Client: How does a binder grip a surface where greasy leucines and prolines lie among charged side chains and exposed backbone? My target is a putative restriction endonuclease domain-containing protein from Kitasatospora, possibly just one domain of it, and my binder is a nanobody.

Target: MWSKWMNAPARGWTGEEIGDTEFPFSWELVDGLVTPVPLHDWWHDRVRDSLNAAVRPQAVEPVSVIGPTTLVFDPCNWVRPDMVVYDASGLDVRTTVTLPLRSVLLTVEVVVPATRSTDRFRKPAQYAGGGVPSYWRVERGDDDVPVVHEFRLDPEQGVHLPVAVHEGSLRTELPFPVEIDLKRLVRR

Starting nanobody: QVQLAESGGGLVQAGGSLRLSCAASGRTENIRVMGWFRQAPGKERDFVAGILVLLGATYYADSVKGRFTITRDNYKNTLYLQMDSLKPEDTAVYYCKGLTLTDGGYSTYDVWGQGTLVTVSS

Predicted complex (target, then binder):
Amino acid sequence: MWSKWMNAPARGWTGEEIGDTEFPFSWELVDGLVTPVPLHDWWHDRVRDSLNAAVRPQAVEPVSVIGPTTLVFDPCNWVRPDMVVYDASGLDVRTTVTLPLRSVLLTVEVVVPATRSTDRFRKPAQYAGGGVPSYWRVERGDDDVPVVHEFRLDPEQGVHLPVAVHEGSLRTELPFPVEIDLKRLVRR
Amino acid sequence: QVQLAESGGGLVQAGGSLRLSCAASGRTENIRVMGWFRQAPGKERDFVAGILVLLGATYYADSVKGRFTITRDNYKNTLYLQMDSLKPEDTAVYYCKGLTLTDGGYSTYDVWGQGTLVTVSS
Repeated sequence: MWSKWMNAPARGWTGEEIGDTEFPFSWELVDGLVTPVPLHDWWHDRVRDSLNAAVRPQAVEPVSVIGPTTLVFDPCNWVRPDMVVYDASGLDVRTTVTLPLRSVLLTVEVVVPATRSTDRFRKPAQYAGGGVPSYWRVERGDDDVPVVHEFRLDPEQGVHLPVAVHEGSLRTELPFPVEIDLKRLVRR
Repeated sequence: QVQLAESGGGLVQAGGSLRLSCAASGRTENIRVMGWFRQAPGKERDFVAGILVLLGATYYADSVKGRFTITRDNYKNTLYLQMDSLKPEDTAVYYCKGLTLTDGGYSTYDVWGQGTLVTVSS
């Protein structure tokens, strides 16, 4: 594992070349470089899990929610969003290894200090380049209540543009009608 | 590959209506966004209306809001543009555009139709 992490060829590794290599950390592939996912704190994990639990019951078949999970953008760029909303039509759980990008409706990132630049800049650009129609960036608010920054792929410019900032509650119609009391995603 | 074919253009009097169609064929499951653009003589190609395929969200240029309606038939893989209250300044070649995933699913590219002429007489 160390040689694949430390000794990438000039062209970088492909995910296929990494194969089933086990690392002692979660990772992404960034331009062929095995990149560790930063250690997450309790706030991140609580918000990620609570958000999934709040969104999942509101999804209507064939729309489903999963995460964290791996999305492949190209052989050298594998991304692991905190949550993905996808259209499960035509997917067979027996044969599907990774979610195909064409089925993804929404990607969600819960920001920590170590990933702030990535989640604000690189990932929205990457998601737009892959045609992902919607993106949520979830940031820690002043009272630990998450703030959701909603973005949507703009058909004119082909980039994710801001739609809304949700404080206290999230209410949106896409990818499906979703209503969440953001204050409840943190503690009681 | 994805191919797009427009139809429905023609001559119409000001205040009239016209409906454009864009039939998509090939790997249509790869289409993420569809839209209409238009190019008047001597001008650049301008955005008219667009739709996010999976989400169904629609977008309109300010110049056509309230007069044009974009819809998509998911079963026929056909995009429509209903144009009402047409004005002479709507005269242009109208192009269908698709933002499409590559067959590998890794990136997107644009696919354009050949265009259909709409002429609005006063």

Consultant: It has to cover the nonpolar patches without leaving polar groups buried and unpartnered. Every structure and binding outcome here is computed, not measured. Numbering is sequential along each chain, with no antibody scheme, and each step starts from the best design so far, the parent sequence.

Client: In the binder's CDR2, L54 rests on target L105, and L55 on target L105, P133, L174 and P175. Does L54->I + L55->M disrupt association?

Consultant: Yes, association is predicted to suffer, so the parent sequence stays. The variant has no reliable pose to inspect. Both mutations keep the side chains nonpolar, so shape may matter, but neither can be singled out.

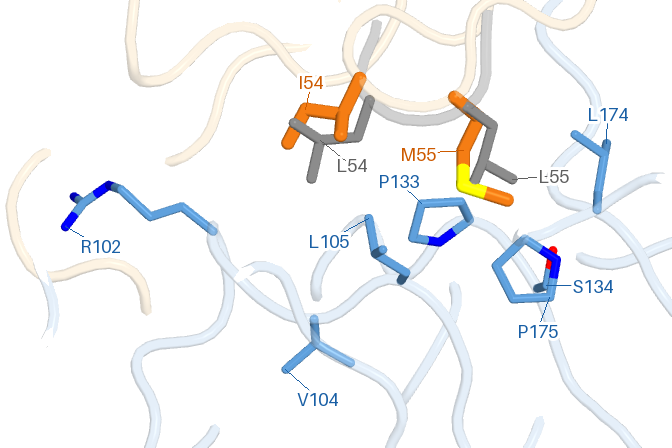
Binder L54->I + L55->M near target L105, P133, L174 and P175, with old side chains gray, new ones orange and target residues blue. Each close-up shows one of several predicted models, with close polar atoms joined by dashes; only those that persist from model to model count as bonds in the text.

Client: Binder S107, in CDR3, grazes target F73 and G129. Is the effect of S107->R on affinity positive, negative, or null?

Consultant: Positive, by prediction, and R107 joins the parent sequence. It only brushes target F73, D74 and G129, though a positive charge near acidic D74 plausibly helps.

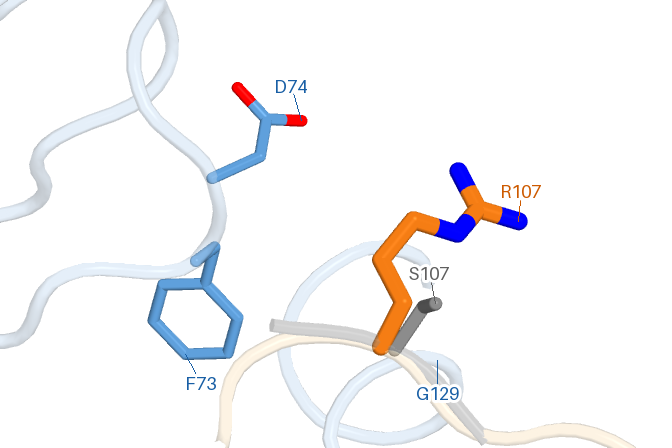
Binder S107->R beside target F73, D74 and G129.

Client: Binder L52, in CDR2, lies against target R152 and L153. Binder L101, in CDR3, meets the target's own L101, R102 and G130. Suppose L52->Y + L101->V were introduced. What would happen to binding?

Consultant: It is expected to weaken greatly, so both are dropped. No convincing complex emerges. Tyrosine may crowd its site, or the shorter valine may fail to reach its partners.

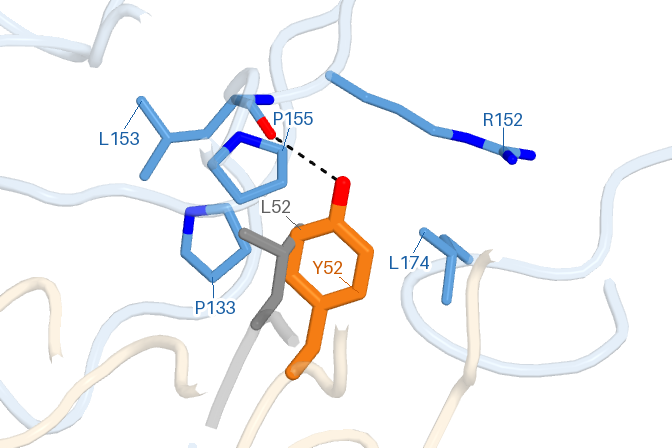
Binder L52->Y with target P133, R152, L153 and P155.

Client: Binder L99, in CDR3, skims target L153, which binder L52 also touches. Does L52->M + L99->K weaken or strengthen the grip?

Consultant: It weakens the predicted grip sharply, and neither is kept. The binder's placement becomes uncertain. Methionine may fit less snugly than branched leucine, or lysine may bring a charge into nonpolar surroundings.

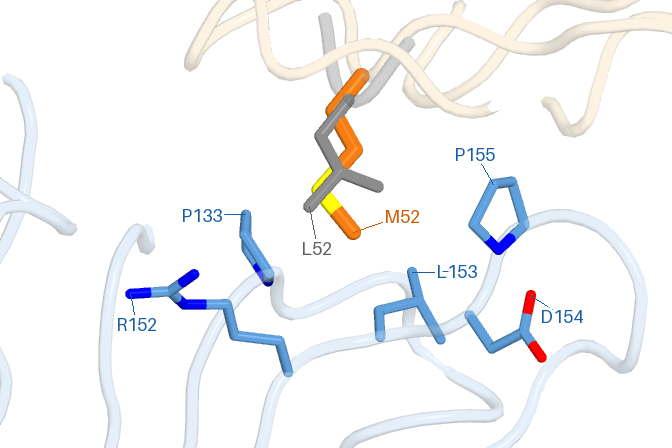
Binder L52->M near target R152, L153 and P155.

Client: Binder R32, in CDR1, hydrogen-bonds to the backbone of target R102 and leans on R102 and G131. Binder Y59, in CDR2, covers target R152 and P155. For R32->W + Y59->W, which direction does binding move?

Consultant: Steeply downward in the prediction, leaving the parent sequence unchanged. With no trustworthy pose, I can only suggest that the bulky rings fit poorly or that the arginine's hydrogen bond is missed.

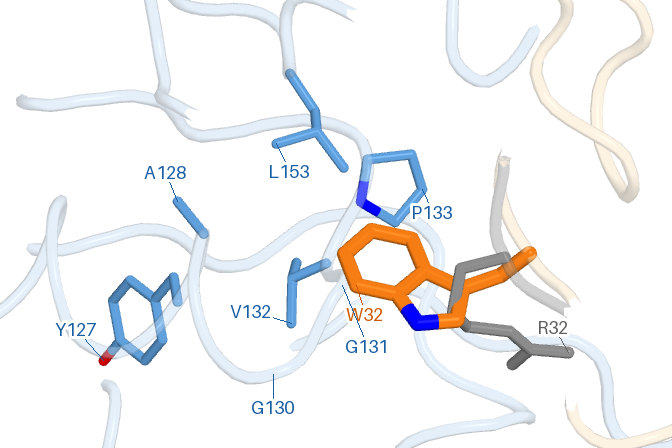
Binder R32->W, laid onto the earlier design's pose, near target G130, G131, V132 and P133.

Client: In CDR3, binder Y106 lies across target V72, F73, D74 and P75, while binder L99 hardly reaches target L153. Does L99->I + Y106->F disrupt association?

Consultant: No, modelled association is promoted, and both carry forward. F106 keeps the same partners, and I99 lightly touches target P155 and G158. The tyrosine hydroxyl seems dispensable, but these contacts don't explain the gain.

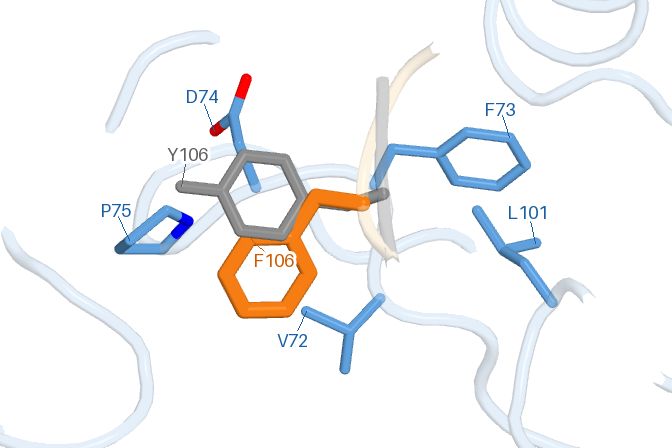
Binder Y106->F against target V72, F73, D74 and P75.

Client: In this parent sequence, binder R107 forms a salt bridge with target D74. Is the effect of R107->T positive, negative, or null?

Consultant: Negative for computed affinity, so arginine stays. Threonine merely skims target F73 and G129. It is short and neutral, and because it is the only mutation, the lost salt bridge is the likely cause.

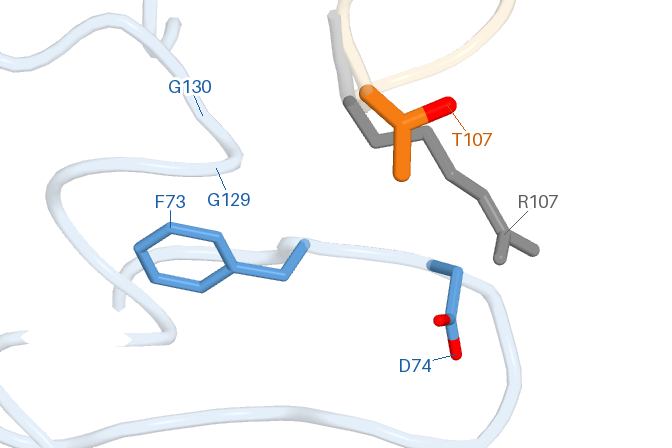
Binder R107->T beside target F73, D74 and G129.

Client: Binder L52 now contacts target R152, L153 and P155, and its CDR2 neighbour A57 just reaches target L174. What would happen with L52->W + A57->I?

Consultant: Predicted binding would be far weaker, so the pair is set aside. There is no dependable pose. Both side chains grow, which makes crowding a reasonable guess.

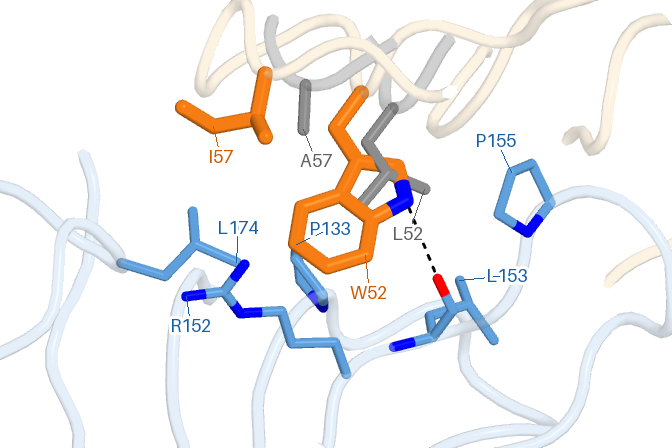
Binder L52->W + A57->I among target R152, L153, P155 and L174.

Client: Binder L55 sits on the nonpolar patch of target L105, P133, L174 and P175. Does L55->Y alone weaken or strengthen the grip?

Consultant: It weakens the modelled grip severely and is not kept. Yet tyrosine retains those partners and adds hydrogen bonds to target S134 and the L105 backbone, so the contacts alone don't explain the loss. Perhaps accommodating a large ring and stripping water from its hydroxyl cost more than the bonds repay.

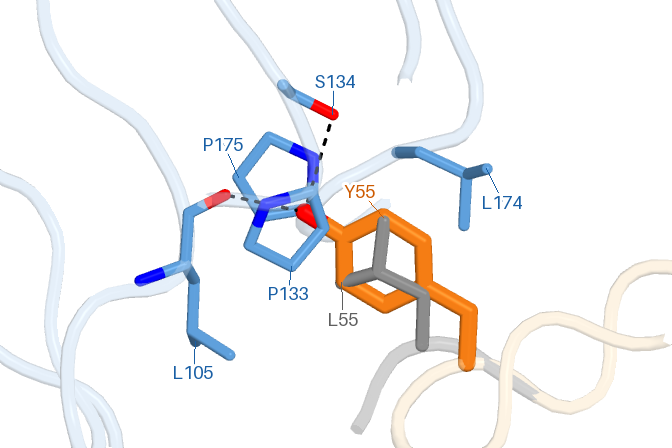
Binder L55->Y with target L105, P133, S134, L174 and P175.

Client: With binder L55 on that same patch and binder Y59 against target P155, which way does L55->I + Y59->R move binding?

Consultant: Upward: predicted binding improves, and both enter the parent sequence. I55 holds target P133, L174 and P175 but leaves L105. R59 keeps target P155 and forms salt bridges with D154 and E156. Binder F37 also gains contact with target E156, and binder L54 with target P133. Arginine seems well suited to a proline flanked by acids, although this step cannot divide the credit.

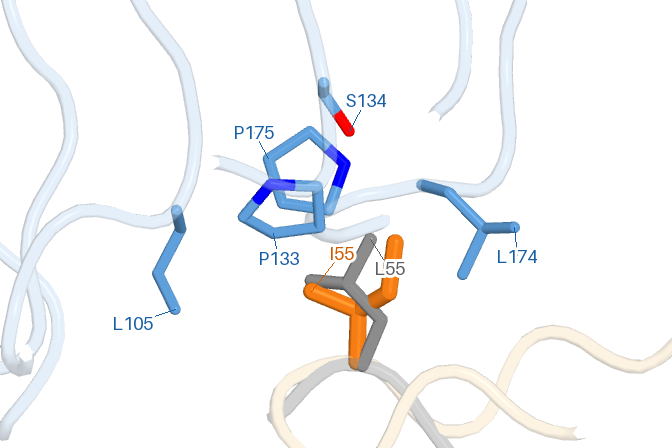
Binder L55->I near target L105, P133, L174 and P175.

Client: Binder R59 pairs with target D154 and E156, and binder R107 with target D74. Does restoring the original residues, R59->Y + R107->S, disrupt association?

Consultant: Yes, computed association weakens, so both arginines remain. Y59 rests on target R152 and P155, while S107 grazes target F73 and G129. Binder I55 picks up target R152, and binder F37 loses target E156. The vanished salt bridges probably account for the decline.

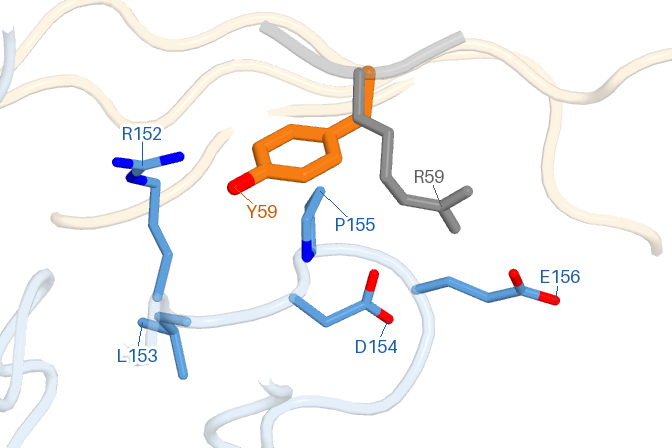
Binder R59->Y beside target R152, D154, P155 and E156.

Client: Binder A57 has only glancing contact with target R152 and L174, and binder R107 still bridges to target D74. Is the effect of A57->L + R107->N positive, negative, or null?

Consultant: Strongly negative in the prediction, and both are discarded. L57 settles against target R152, N107 only brushes target F73, D74 and G129, and binder F37 leaves target E156. Losing the charge pair likely hurts, and extra bulk at 57 may add to the cost.

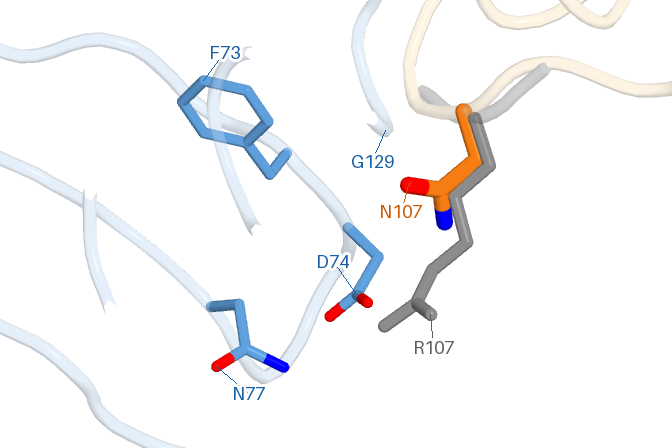
Binder R107->N near target F73, D74, N77 and G129.

Client: Binder N30, in CDR1, hydrogen-bonds to target R102, and binder L52 nestles against target P133, R152 and L153. Suppose N30->L + L52->Y were introduced?

Consultant: Binding is expected to weaken drastically, so the parent sequence stands. The variant cannot be placed with confidence. Leucine's side chain cannot hydrogen-bond, and a ring at 52 again accompanies a large loss, so either mutation could be responsible.

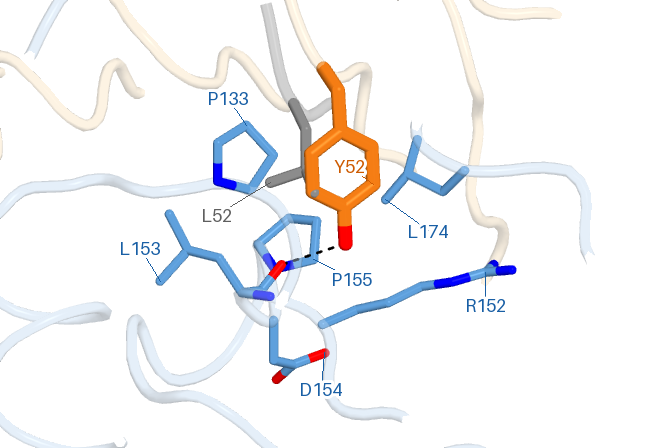
Binder L52->Y among target P133, R152, L153 and L174.

Client: Returning to the binder's arginines, 59 at target D154 and E156 and 107 at target D74, does R59->Q + R107->K weaken or strengthen the grip?

Consultant: It weakens the computed grip, and neither is adopted. K107 preserves the salt bridge to target D74. Q59 stays on target P155 but offers a hydrogen bond to D154 in place of the salt bridges. That points toward the charge at 59, without proving lysine harmless.

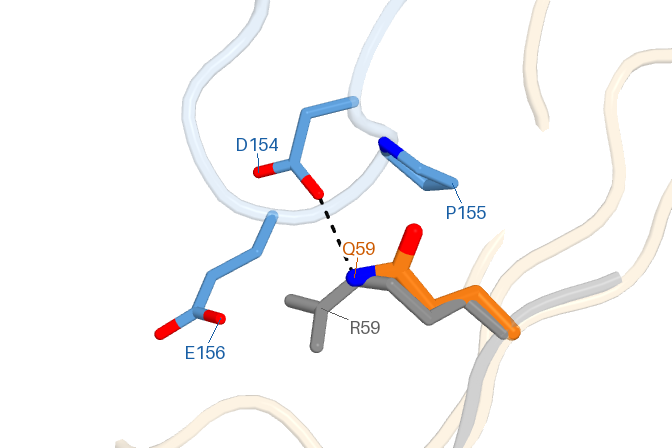
Binder R59->Q with target D154, P155 and E156.

Client: Binder I99 sits at the fringe of target P155 and G158, while binder F106 covers target V72, F73 and D74. For I99->N + F106->G, what is the direction of any change?

Consultant: Upward: modelled binding improves, and both are carried forward. N99 has no consistent target contact, while G106 makes a backbone-to-backbone hydrogen bond with target F73. Binder L52, R59 and L101 gain packing against target P155, D154 and L101, respectively, whereas binder V33 and F37 lose target L153 and E156. Glycine's flexibility may let the loop approach the target strand, though N99 could contribute too.

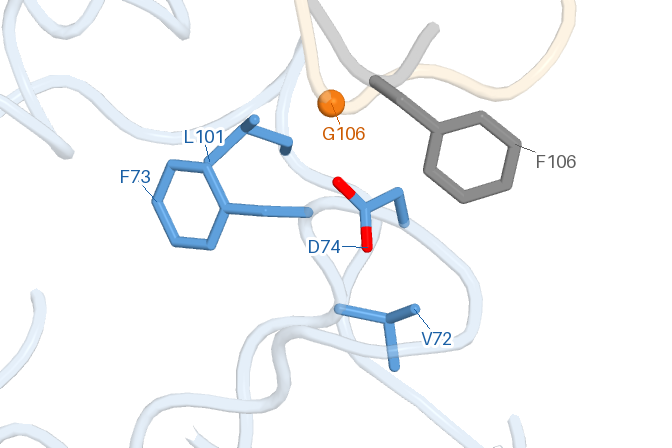
Binder F106->G beside target V72, F73 and D74.

Client: Binder N30 now scarcely meets target R102, and binder I55 lies on target P133, L174 and P175. Does N30->Q + I55->E disrupt association?

Consultant: Yes, predicted association is badly disrupted, so neither is retained. Q30 finds no steady partner. E55 touches target P133 and L174 and hydrogen-bonds to S134 but loses P175, and binder L52 loses target P155. Placing a charge on a nonpolar patch is a plausible cost, though the mutations aren't separated.

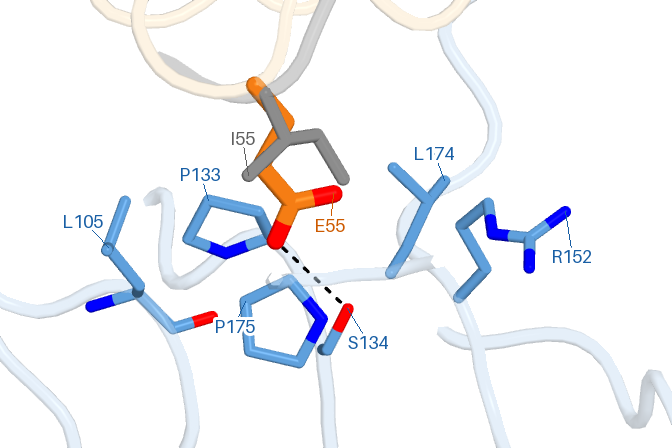
Binder I55->E near target P133, S134, L174 and P175.

Client: Which design comes out best overall?

Consultant: The one carrying L55->I + Y59->R + L99->N + Y106->G + S107->R. It is predicted to bind far better than the starting nanobody, with a confidently modelled interface.

Its sequence: QVQLAESGGGLVQAGGSLRLSCAASGRTENIRVMGWFRQAPGKERDFVAGILVLIGATRYADSVKGRFTITRDNYKNTLYLQMDSLKPEDTAVYYCKGNTLTDGGGRTYDVWGQGTLVTVSS

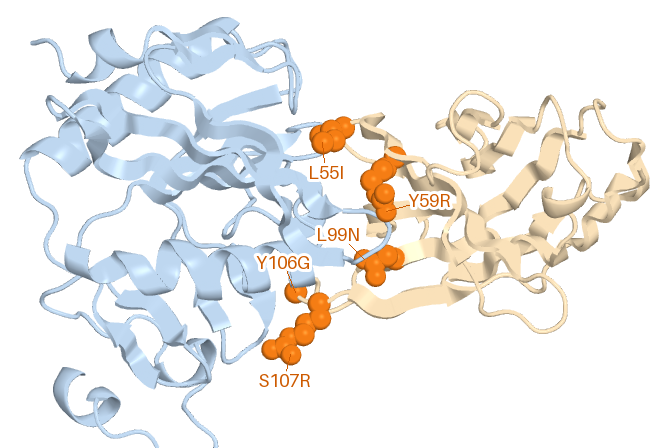
The whole final complex, with the target pale blue, the binder pale orange and side chains that differ from the start as orange spheres.

Client: So what does this target want from a binder?

Consultant: The predictions favor compact nonpolar side chains on its greasy patch and positive charges facing its acids. In CDR2, that means leucine at 52 against target P133, R152, L153 and P155, leucine at 54 on target L105, and isoleucine or leucine at 55 on target P133, L174 and P175. Arginine at 59 pairs with target D154 and E156, while binder V33 and framework F47 help surround target P155.

In CDR3, they favor arginine at 107 for target D74, along with backbone hydrogen bonds from G106 to target F73 and from T108 to target G129. A ring at 106 appears unnecessary, at least alongside N99. Binder R32 and L101 complete the interface around target R102.

The predictions argue against neutral replacements for the arginines at 59 and 107, and against tyrosine or probably an acid at 55, even when new hydrogen bonds appear. Replacing binder L52 or R32, or enlarging A57, also looks risky, though that evidence comes only from paired mutations.